The target is a bacterial restriction endonuclease: MSKGLTPSDKDIWQLIQGFLGGDISIVPYVQEIFLLESHIAGTSHLNLREVEPELNPGDPLLFRREPDNEHDQLAIAILDQKERKLGYIPRANNEVLARLMDAGKLVFGKLESKEWVDNWLKITMRVYLKDL

The starting antibody Fv, with heavy (H:) and light (L:) chains each numbered sequentially and target residues left unprefixed, is: VH: DVQLQESGPSLVKPSQTLSLTCSVTGDSITRFQWSWIRKFPGNRLEYMGYVFRNGSTYYNPSLKSRISITRDTSKNQYYLDLNSVTTEDTATYYCANLYRYYWGQGTLVTVSA VL: DIVLTQSPATLSVTPGNSVSLSCRASQSVEAELHWYQQKSHESPRLLIKYASTLMSGIPSRFSGSGSGTDFTLSINSVETEDFGMYFCQQQWDTPLTFGGGTKLEIK

Every structure and binding effect here is computed, not measured.

Q: What happens with arginine in place of L:Tyr50, phenylalanine in place of L:Trp92 and methionine in place of L:Asp93? The tyrosine lies along Glu37 to His39, hydrogen bonding to the target's backbone. The tryptophan touches Ala41 and Ala92, and the aspartate meets Arg91.

A: Computed binding goes down sharply, and the complex has no reliable structure. The mutations may disturb two light-chain footholds at once, though none can be blamed individually.

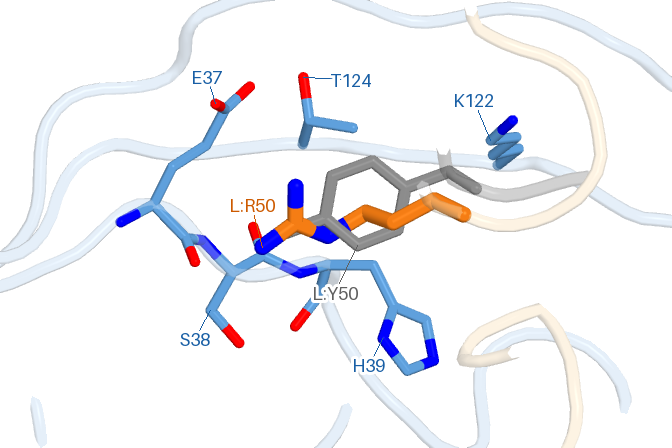
Arginine in place of L:Tyr50 near Glu37, His39 and Lys122, with old side chains gray, new ones orange and target residues blue. The close-ups each come from a single predicted structure, whose polar contacts are dashed; the discussion ignores those that don't recur across predictions.

Q: What about phenylalanine in place of both H:Gln33 and H:Asn54? The glutamine grazes Ala92 and Val96, while the asparagine has no lasting contact.

A: The pair is predicted to be strongly deleterious, leaving the binding mode uncertain. One ring may crowd the interface, but the contacts do not say which.

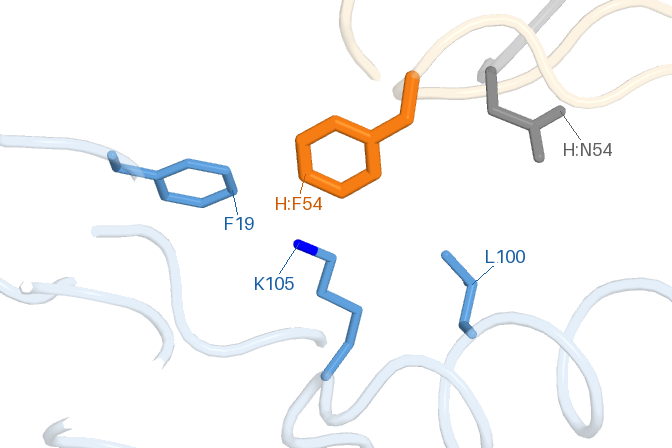
Phenylalanine in place of H:Asn54, with Phe19, Leu100 and Lys105.

Q: How does serine in place of H:Arg31 fare alongside proline in place of H:Arg53? The first arginine brushes Phe34, and the second brushes Ile33, Leu35 and Leu129.

A: This variant is expected to hurt, and its placement is unclear. Little direct contact is at stake, so proline's rigid backbone may be distorting CDR-H2.

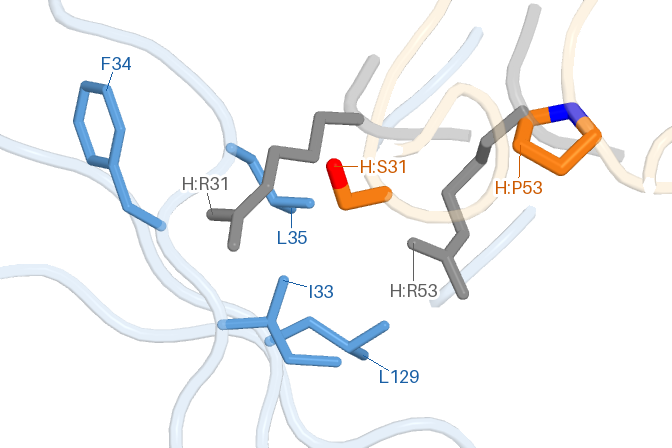
Serine in place of H:Arg31 and proline in place of H:Arg53, near Ile33, Phe34 and Leu35.

Q: And serine in place of H:Arg31 with aspartate in place of L:Glu32? The arginine skims Phe34, while the glutamate hydrogen bonds to His39 and touches Pro90.

A: Computed binding goes up, and this becomes the current lead. H:Ser31 still skims Phe34, L:Asp32 keeps the His39 bond but leaves Pro90, and L:Asp93 gains a salt bridge to Arg91. The shorter acid may let the light chain settle closer, although neither mutation is tested alone.

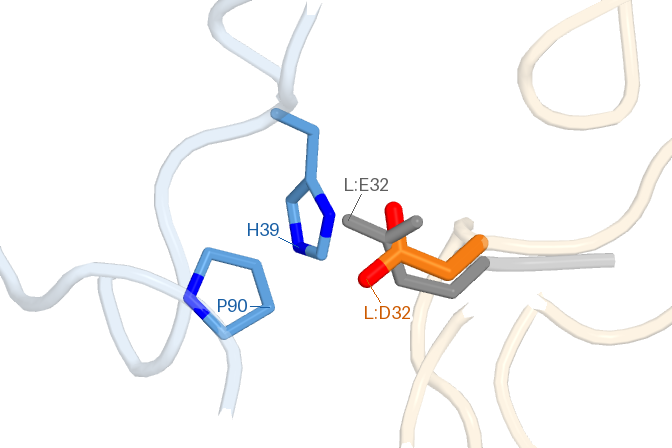
Aspartate in place of L:Glu32, beside His39 and Pro90.

Q: What does leucine do in place of H:Phe32, H:Arg53 and H:Arg100? The phenylalanine rests on Leu35, Leu36 and Val96. H:Arg53 just reaches Leu129, and H:Arg100 hydrogen bonds to the Phe34 backbone.

A: Computed binding goes down steeply, with no dependable docking. Leucine offers less surface than the ring and cannot make arginine's side-chain hydrogen bond, and either could matter.

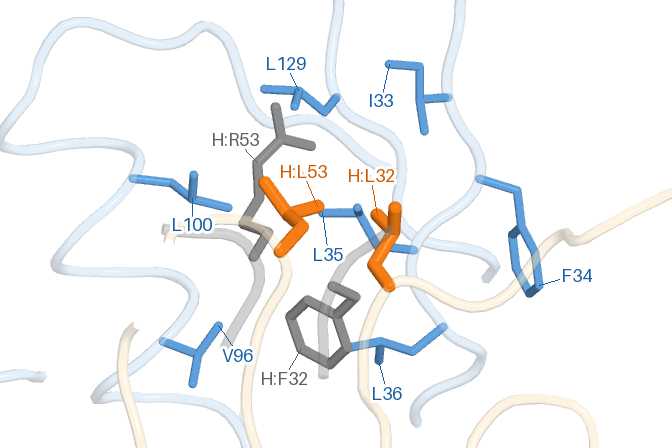
Leucine in place of H:Phe32 and H:Arg53, overlaid on the earlier pose near Leu35, Leu36, Val96 and Leu129.

Q: How about tryptophan in place of H:Phe52, phenylalanine in place of H:Tyr101 and serine in place of L:Thr53? H:Phe52 sits against Val96 and Leu100, while the other two lightly touch Glu37 and Lys122, respectively.

A: These conservative-looking mutations are expected to hurt badly, and no clear pose emerges. Tryptophan may be too bulky against the target's helix.

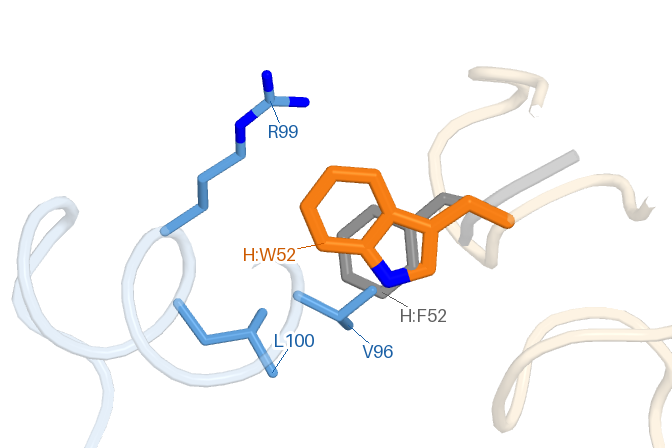
Tryptophan in place of H:Phe52, with Val96, Arg99 and Leu100.

Q: What follows from alanine in place of H:Ser56, proline in place of L:Ala31 and histidine in place of L:Tyr50? The serine hydrogen bonds to Arg99, the alanine touches Trp120 and Lys122, and the tyrosine covers Glu37 to His39.

A: The set is predicted to be highly deleterious, and the docking is unresolved. Both variants replacing L:Tyr50 fare poorly, hinting that its ring matters, though proline could also strain CDR-L1.

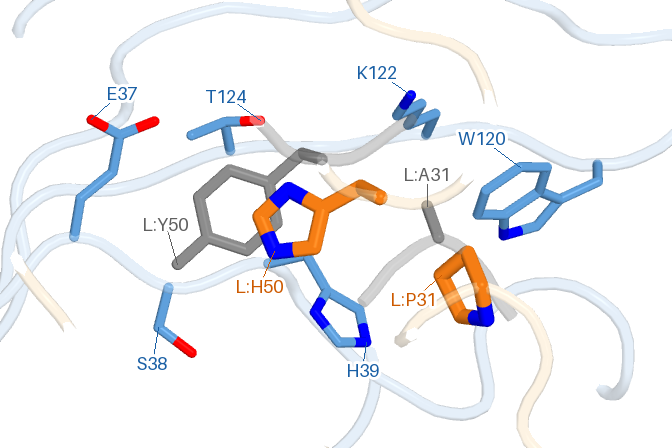
Histidine in place of L:Tyr50 and proline in place of L:Ala31, near His39, Trp120 and Lys122.

Q: What of valine in place of H:Arg53 and tyrosine in place of L:Trp92? The arginine grazes Leu129. The tryptophan lies against His39, Ala41 and Pro90 and shares a backbone hydrogen bond with Ala92.

A: Computed binding goes down a long way, without a trustworthy structure. As with phenylalanine earlier, a smaller ring may fail to fill the tryptophan's space.

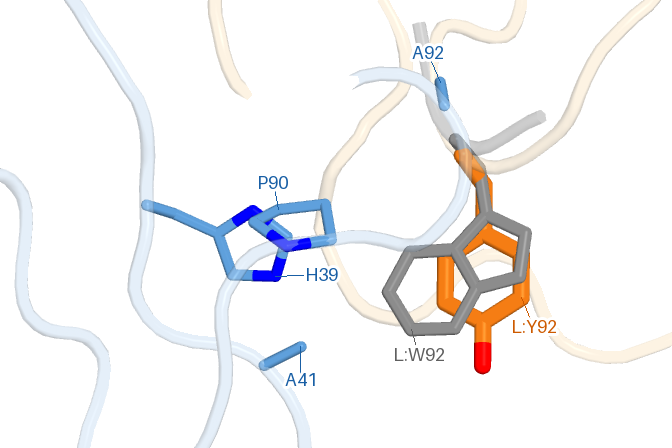
Tyrosine in place of L:Trp92, among His39, Ala41, Pro90 and Ala92.

Q: How do methionine in place of H:Tyr50, histidine in place of L:Asp32 and asparagine in place of L:Thr53 fare? The tyrosine contacts Val96, the aspartate hydrogen bonds to His39, and the threonine skims Lys122.

A: They are expected to hurt greatly, and the antibody's position becomes uncertain. A bulkier, mostly neutral histidine may be a poorer partner for His39 than an acid.

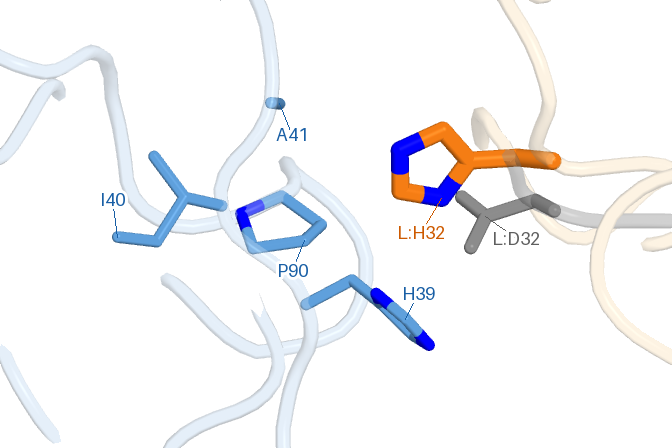
Histidine in place of L:Asp32, near His39 and Pro90.

Q: What if histidine in place of L:Asp32 comes with serine in place of H:Arg100? The old residues hydrogen bond to His39 and the Phe34 backbone, respectively.

A: Computed binding again goes down sharply, with no settled pose. The shared histidine draws suspicion, but losing the arginine's bond could contribute.

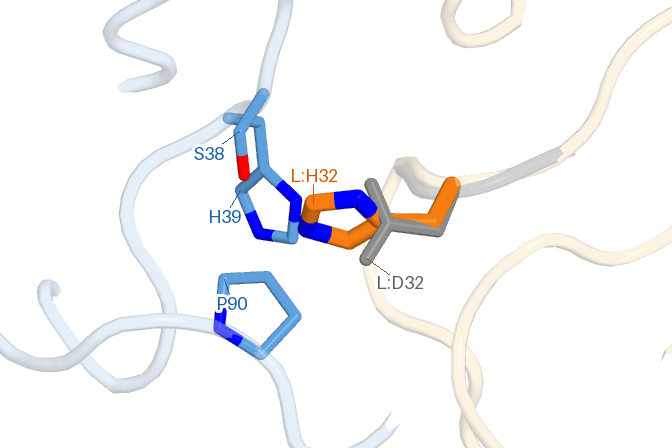
Histidine in place of L:Asp32, overlaid on the earlier pose beside Ser38, His39 and Pro90.

Q: What comes of phenylalanine in place of H:Tyr99, tyrosine in place of L:Ala31 and glutamine in place of L:Asp93? H:Tyr99 touches Leu36 and Asn93, the alanine touches Trp120 and Lys122, and the aspartate forms a salt bridge with Arg91.

A: The variant is predicted to be strongly deleterious. Both new rings keep the old contacts, and L:Thr53 gains a hydrogen bond to Lys122. But neutral glutamine gives up the salt bridge, L:Glu30 loses its bond to His39, and L:Trp92 leaves Pro90. Those losses probably outweigh the gain.

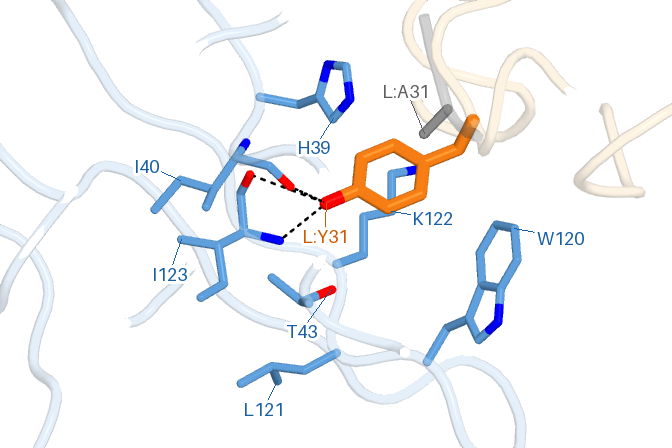
Tyrosine in place of L:Ala31, near His39, Trp120 and Lys122.

Q: What about phenylalanine in place of H:Asn54, leucine in place of H:Ser56 and histidine in place of L:Ala31? The asparagine has no stable partner, the serine hydrogen bonds to Arg99, and the alanine meets Trp120 and Lys122.

A: Computed binding goes up substantially, making this the current lead. The pose shifts: H:Phe54 contacts Leu100 and Leu129, H:Leu56 covers Val96 and Leu100, and L:His31 leans on Trp120. H:Phe32 moves toward Phe34 and gains a backbone hydrogen bond with Leu35. Burying more hydrophobic surface is a plausible reason, though the credit cannot be divided. H:Phe54 also appeared in the poor variant with H:Phe33, so its company evidently matters.

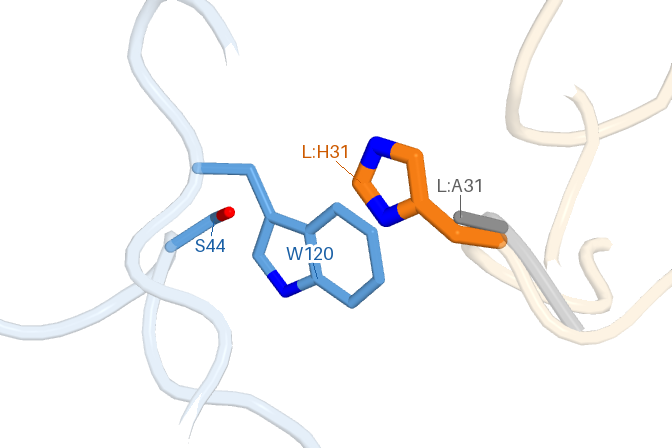
Histidine in place of L:Ala31 near Ser44 and Trp120, with the old binder overlaid on the new pose.

Q: What happens with histidine in place of H:Gln33, tryptophan in place of H:Tyr50 and leucine in place of L:Asp32? The glutamine now hydrogen bonds to Asn93, the tyrosine touches Val96, and the aspartate bonds to His39.

A: This is expected to hurt considerably. H:His33 and H:Trp50 touch Val96, and L:Leu32 touches His39 and Pro90, but both hydrogen bonds disappear. The pose shifts, also costing H:Phe32 its backbone bond. Extra packing seems a poor substitute for these polar contacts.

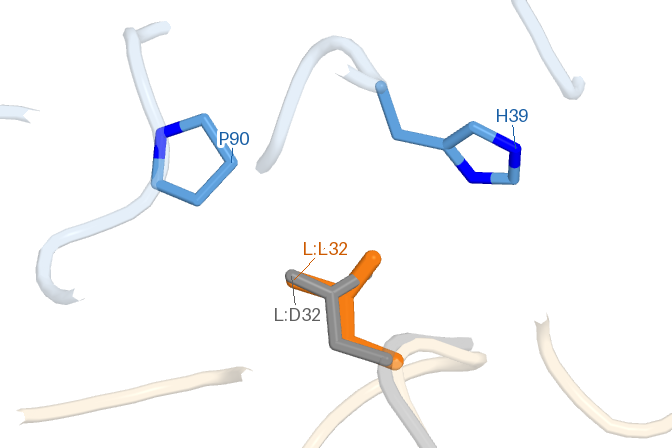
Leucine in place of L:Asp32 beside His39 and Pro90, with the old binder overlaid on the new pose.

Q: And aspartate in place of H:Gly55, glycine in place of H:Tyr99 and lysine in place of H:Arg100? H:Gly55 has no regular contact, the tyrosine hydrogen bonds to Asn93, and the arginine now only brushes Glu37.

A: The combination is predicted to be beneficial and becomes the current lead. None of the new residues holds a contact with the target, so the contacts do not explain the gain. A smaller CDR-H3 might give neighboring loops more room.

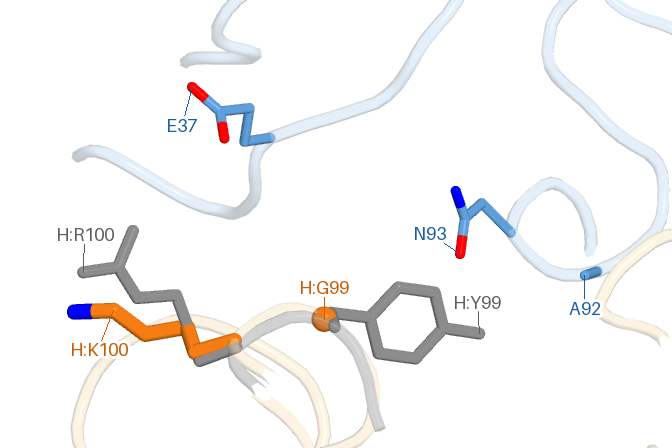
Glycine in place of H:Tyr99 and lysine in place of H:Arg100, with Glu37, Ala92 and Asn93.

Q: How do arginine in place of H:Ser31, tyrosine in place of H:Arg53 and isoleucine in place of H:Leu56 perform? The serine touches Phe34. H:Arg53 lies along Ile33 and Leu35, hydrogen bonding to the Phe34 backbone, and the leucine covers Val96 and Leu100.

A: Computed binding goes down. The new residues keep the packing, with H:Arg31 also reaching Leu35, but the bond to Phe34 is lost and H:Phe54 trades Leu129 for Lys105. Poorer coverage of the hydrophobic patch may be responsible.

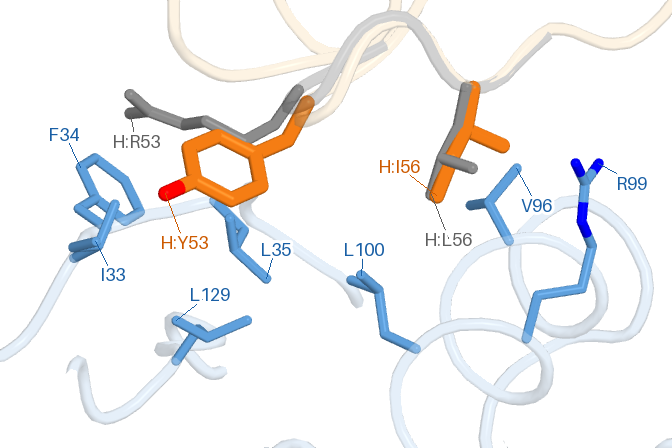
Tyrosine in place of H:Arg53 and isoleucine in place of H:Leu56, near Ile33, Leu35, Val96 and Leu100.

Q: What about methionine in place of H:Tyr58, glutamate in place of L:Asp32 and threonine in place of L:Asp93? The tyrosine grazes Glu95, L:Asp32 bonds to His39, and L:Asp93 pairs with Arg91.

A: These mutations are predicted to be deleterious. Methionine contacts Glu95 and glutamate keeps the His39 bond, but threonine touches Arg91 without a salt bridge, and L:Trp92 leaves Ala41. As with glutamine, the missing charge is a likely factor.

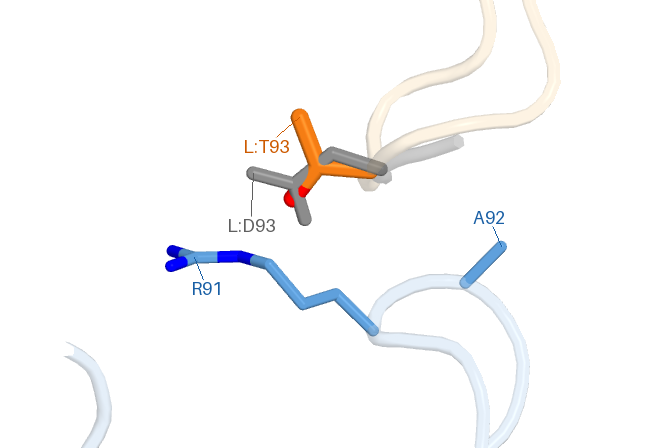
Threonine in place of L:Asp93, beside Arg91 and Ala92.

Q: What do lysine in place of H:Arg53, glutamate in place of L:Thr53 and isoleucine in place of L:Thr94 do? The arginine contacts Ile33 and Leu35 and bonds to Phe34, while the threonines skim Lys122 and touch Ala92, respectively.

A: The variant is predicted to be neutral, so the current lead stays. Lysine keeps the packing without the hydrogen bond, and isoleucine also reaches Glu95. Glutamate forms a salt bridge with Lys122 but sits near the like-charged Glu115. Gains and losses may cancel.

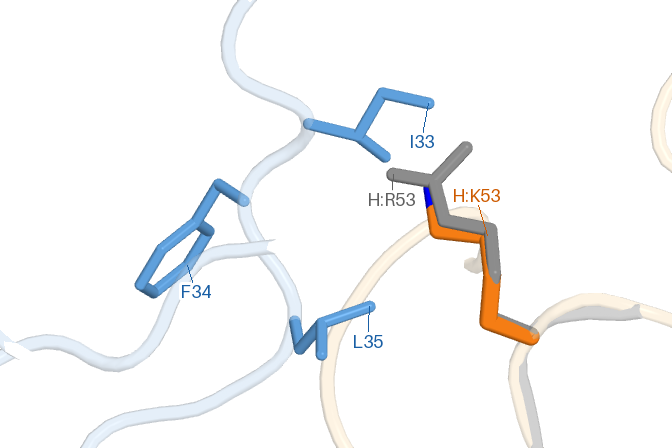
Lysine in place of H:Arg53, along Ile33, Phe34 and Leu35.

The best design carries H:Ser31, H:Phe54, H:Asp55, H:Leu56, H:Gly99, H:Lys100, L:His31 and L:Asp32. Its modelled interface is confident, and its computed binding is far above the starting design's: VH: DVQLQESGPSLVKPSQTLSLTCSVTGDSITSFQWSWIRKFPGNRLEYMGYVFRFDLTYYNPSLKSRISITRDTSKNQYYLDLNSVTTEDTATYYCANLGKYYWGQGTLVTVSA VL: DIVLTQSPATLSVTPGNSVSLSCRASQSVEHDLHWYQQKSHESPRLLIKYASTLMSGIPSRFSGSGSGTDFTLSINSVETEDFGMYFCQQQWDTPLTFGGGTKLEIK

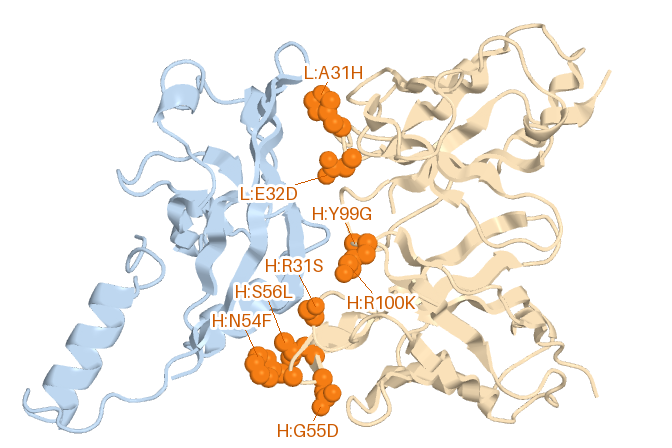
The final complex, with the target pale blue, the binder pale orange and mutated side chains as orange spheres.

The predictions favor hydrophobic side chains over the patch spanning Phe34 to Leu36, Val96, Leu97, Leu100 and Leu129, supplied by H:Phe32, H:Tyr50, H:Phe52, H:Phe54 and H:Leu56. Nearby, H:Gln33 hydrogen bonds to Asn93, and position H:53 seems to suit a long basic residue. CDR-H3 needs little direct contact.

On the light chain, they favor acids at L:30 near His45, L:32 facing His39 and L:93 facing Arg91. Rings complete the fit, with L:His31 and L:Tyr50 against Trp120 and L:Trp92 against Ala41. Although mutations were only tested in groups, the predictions argue against neutralizing L:Asp32 or L:Asp93, replacing L:Tyr50, shrinking L:Trp92, putting rings at H:33, or introducing proline at H:53 or L:31.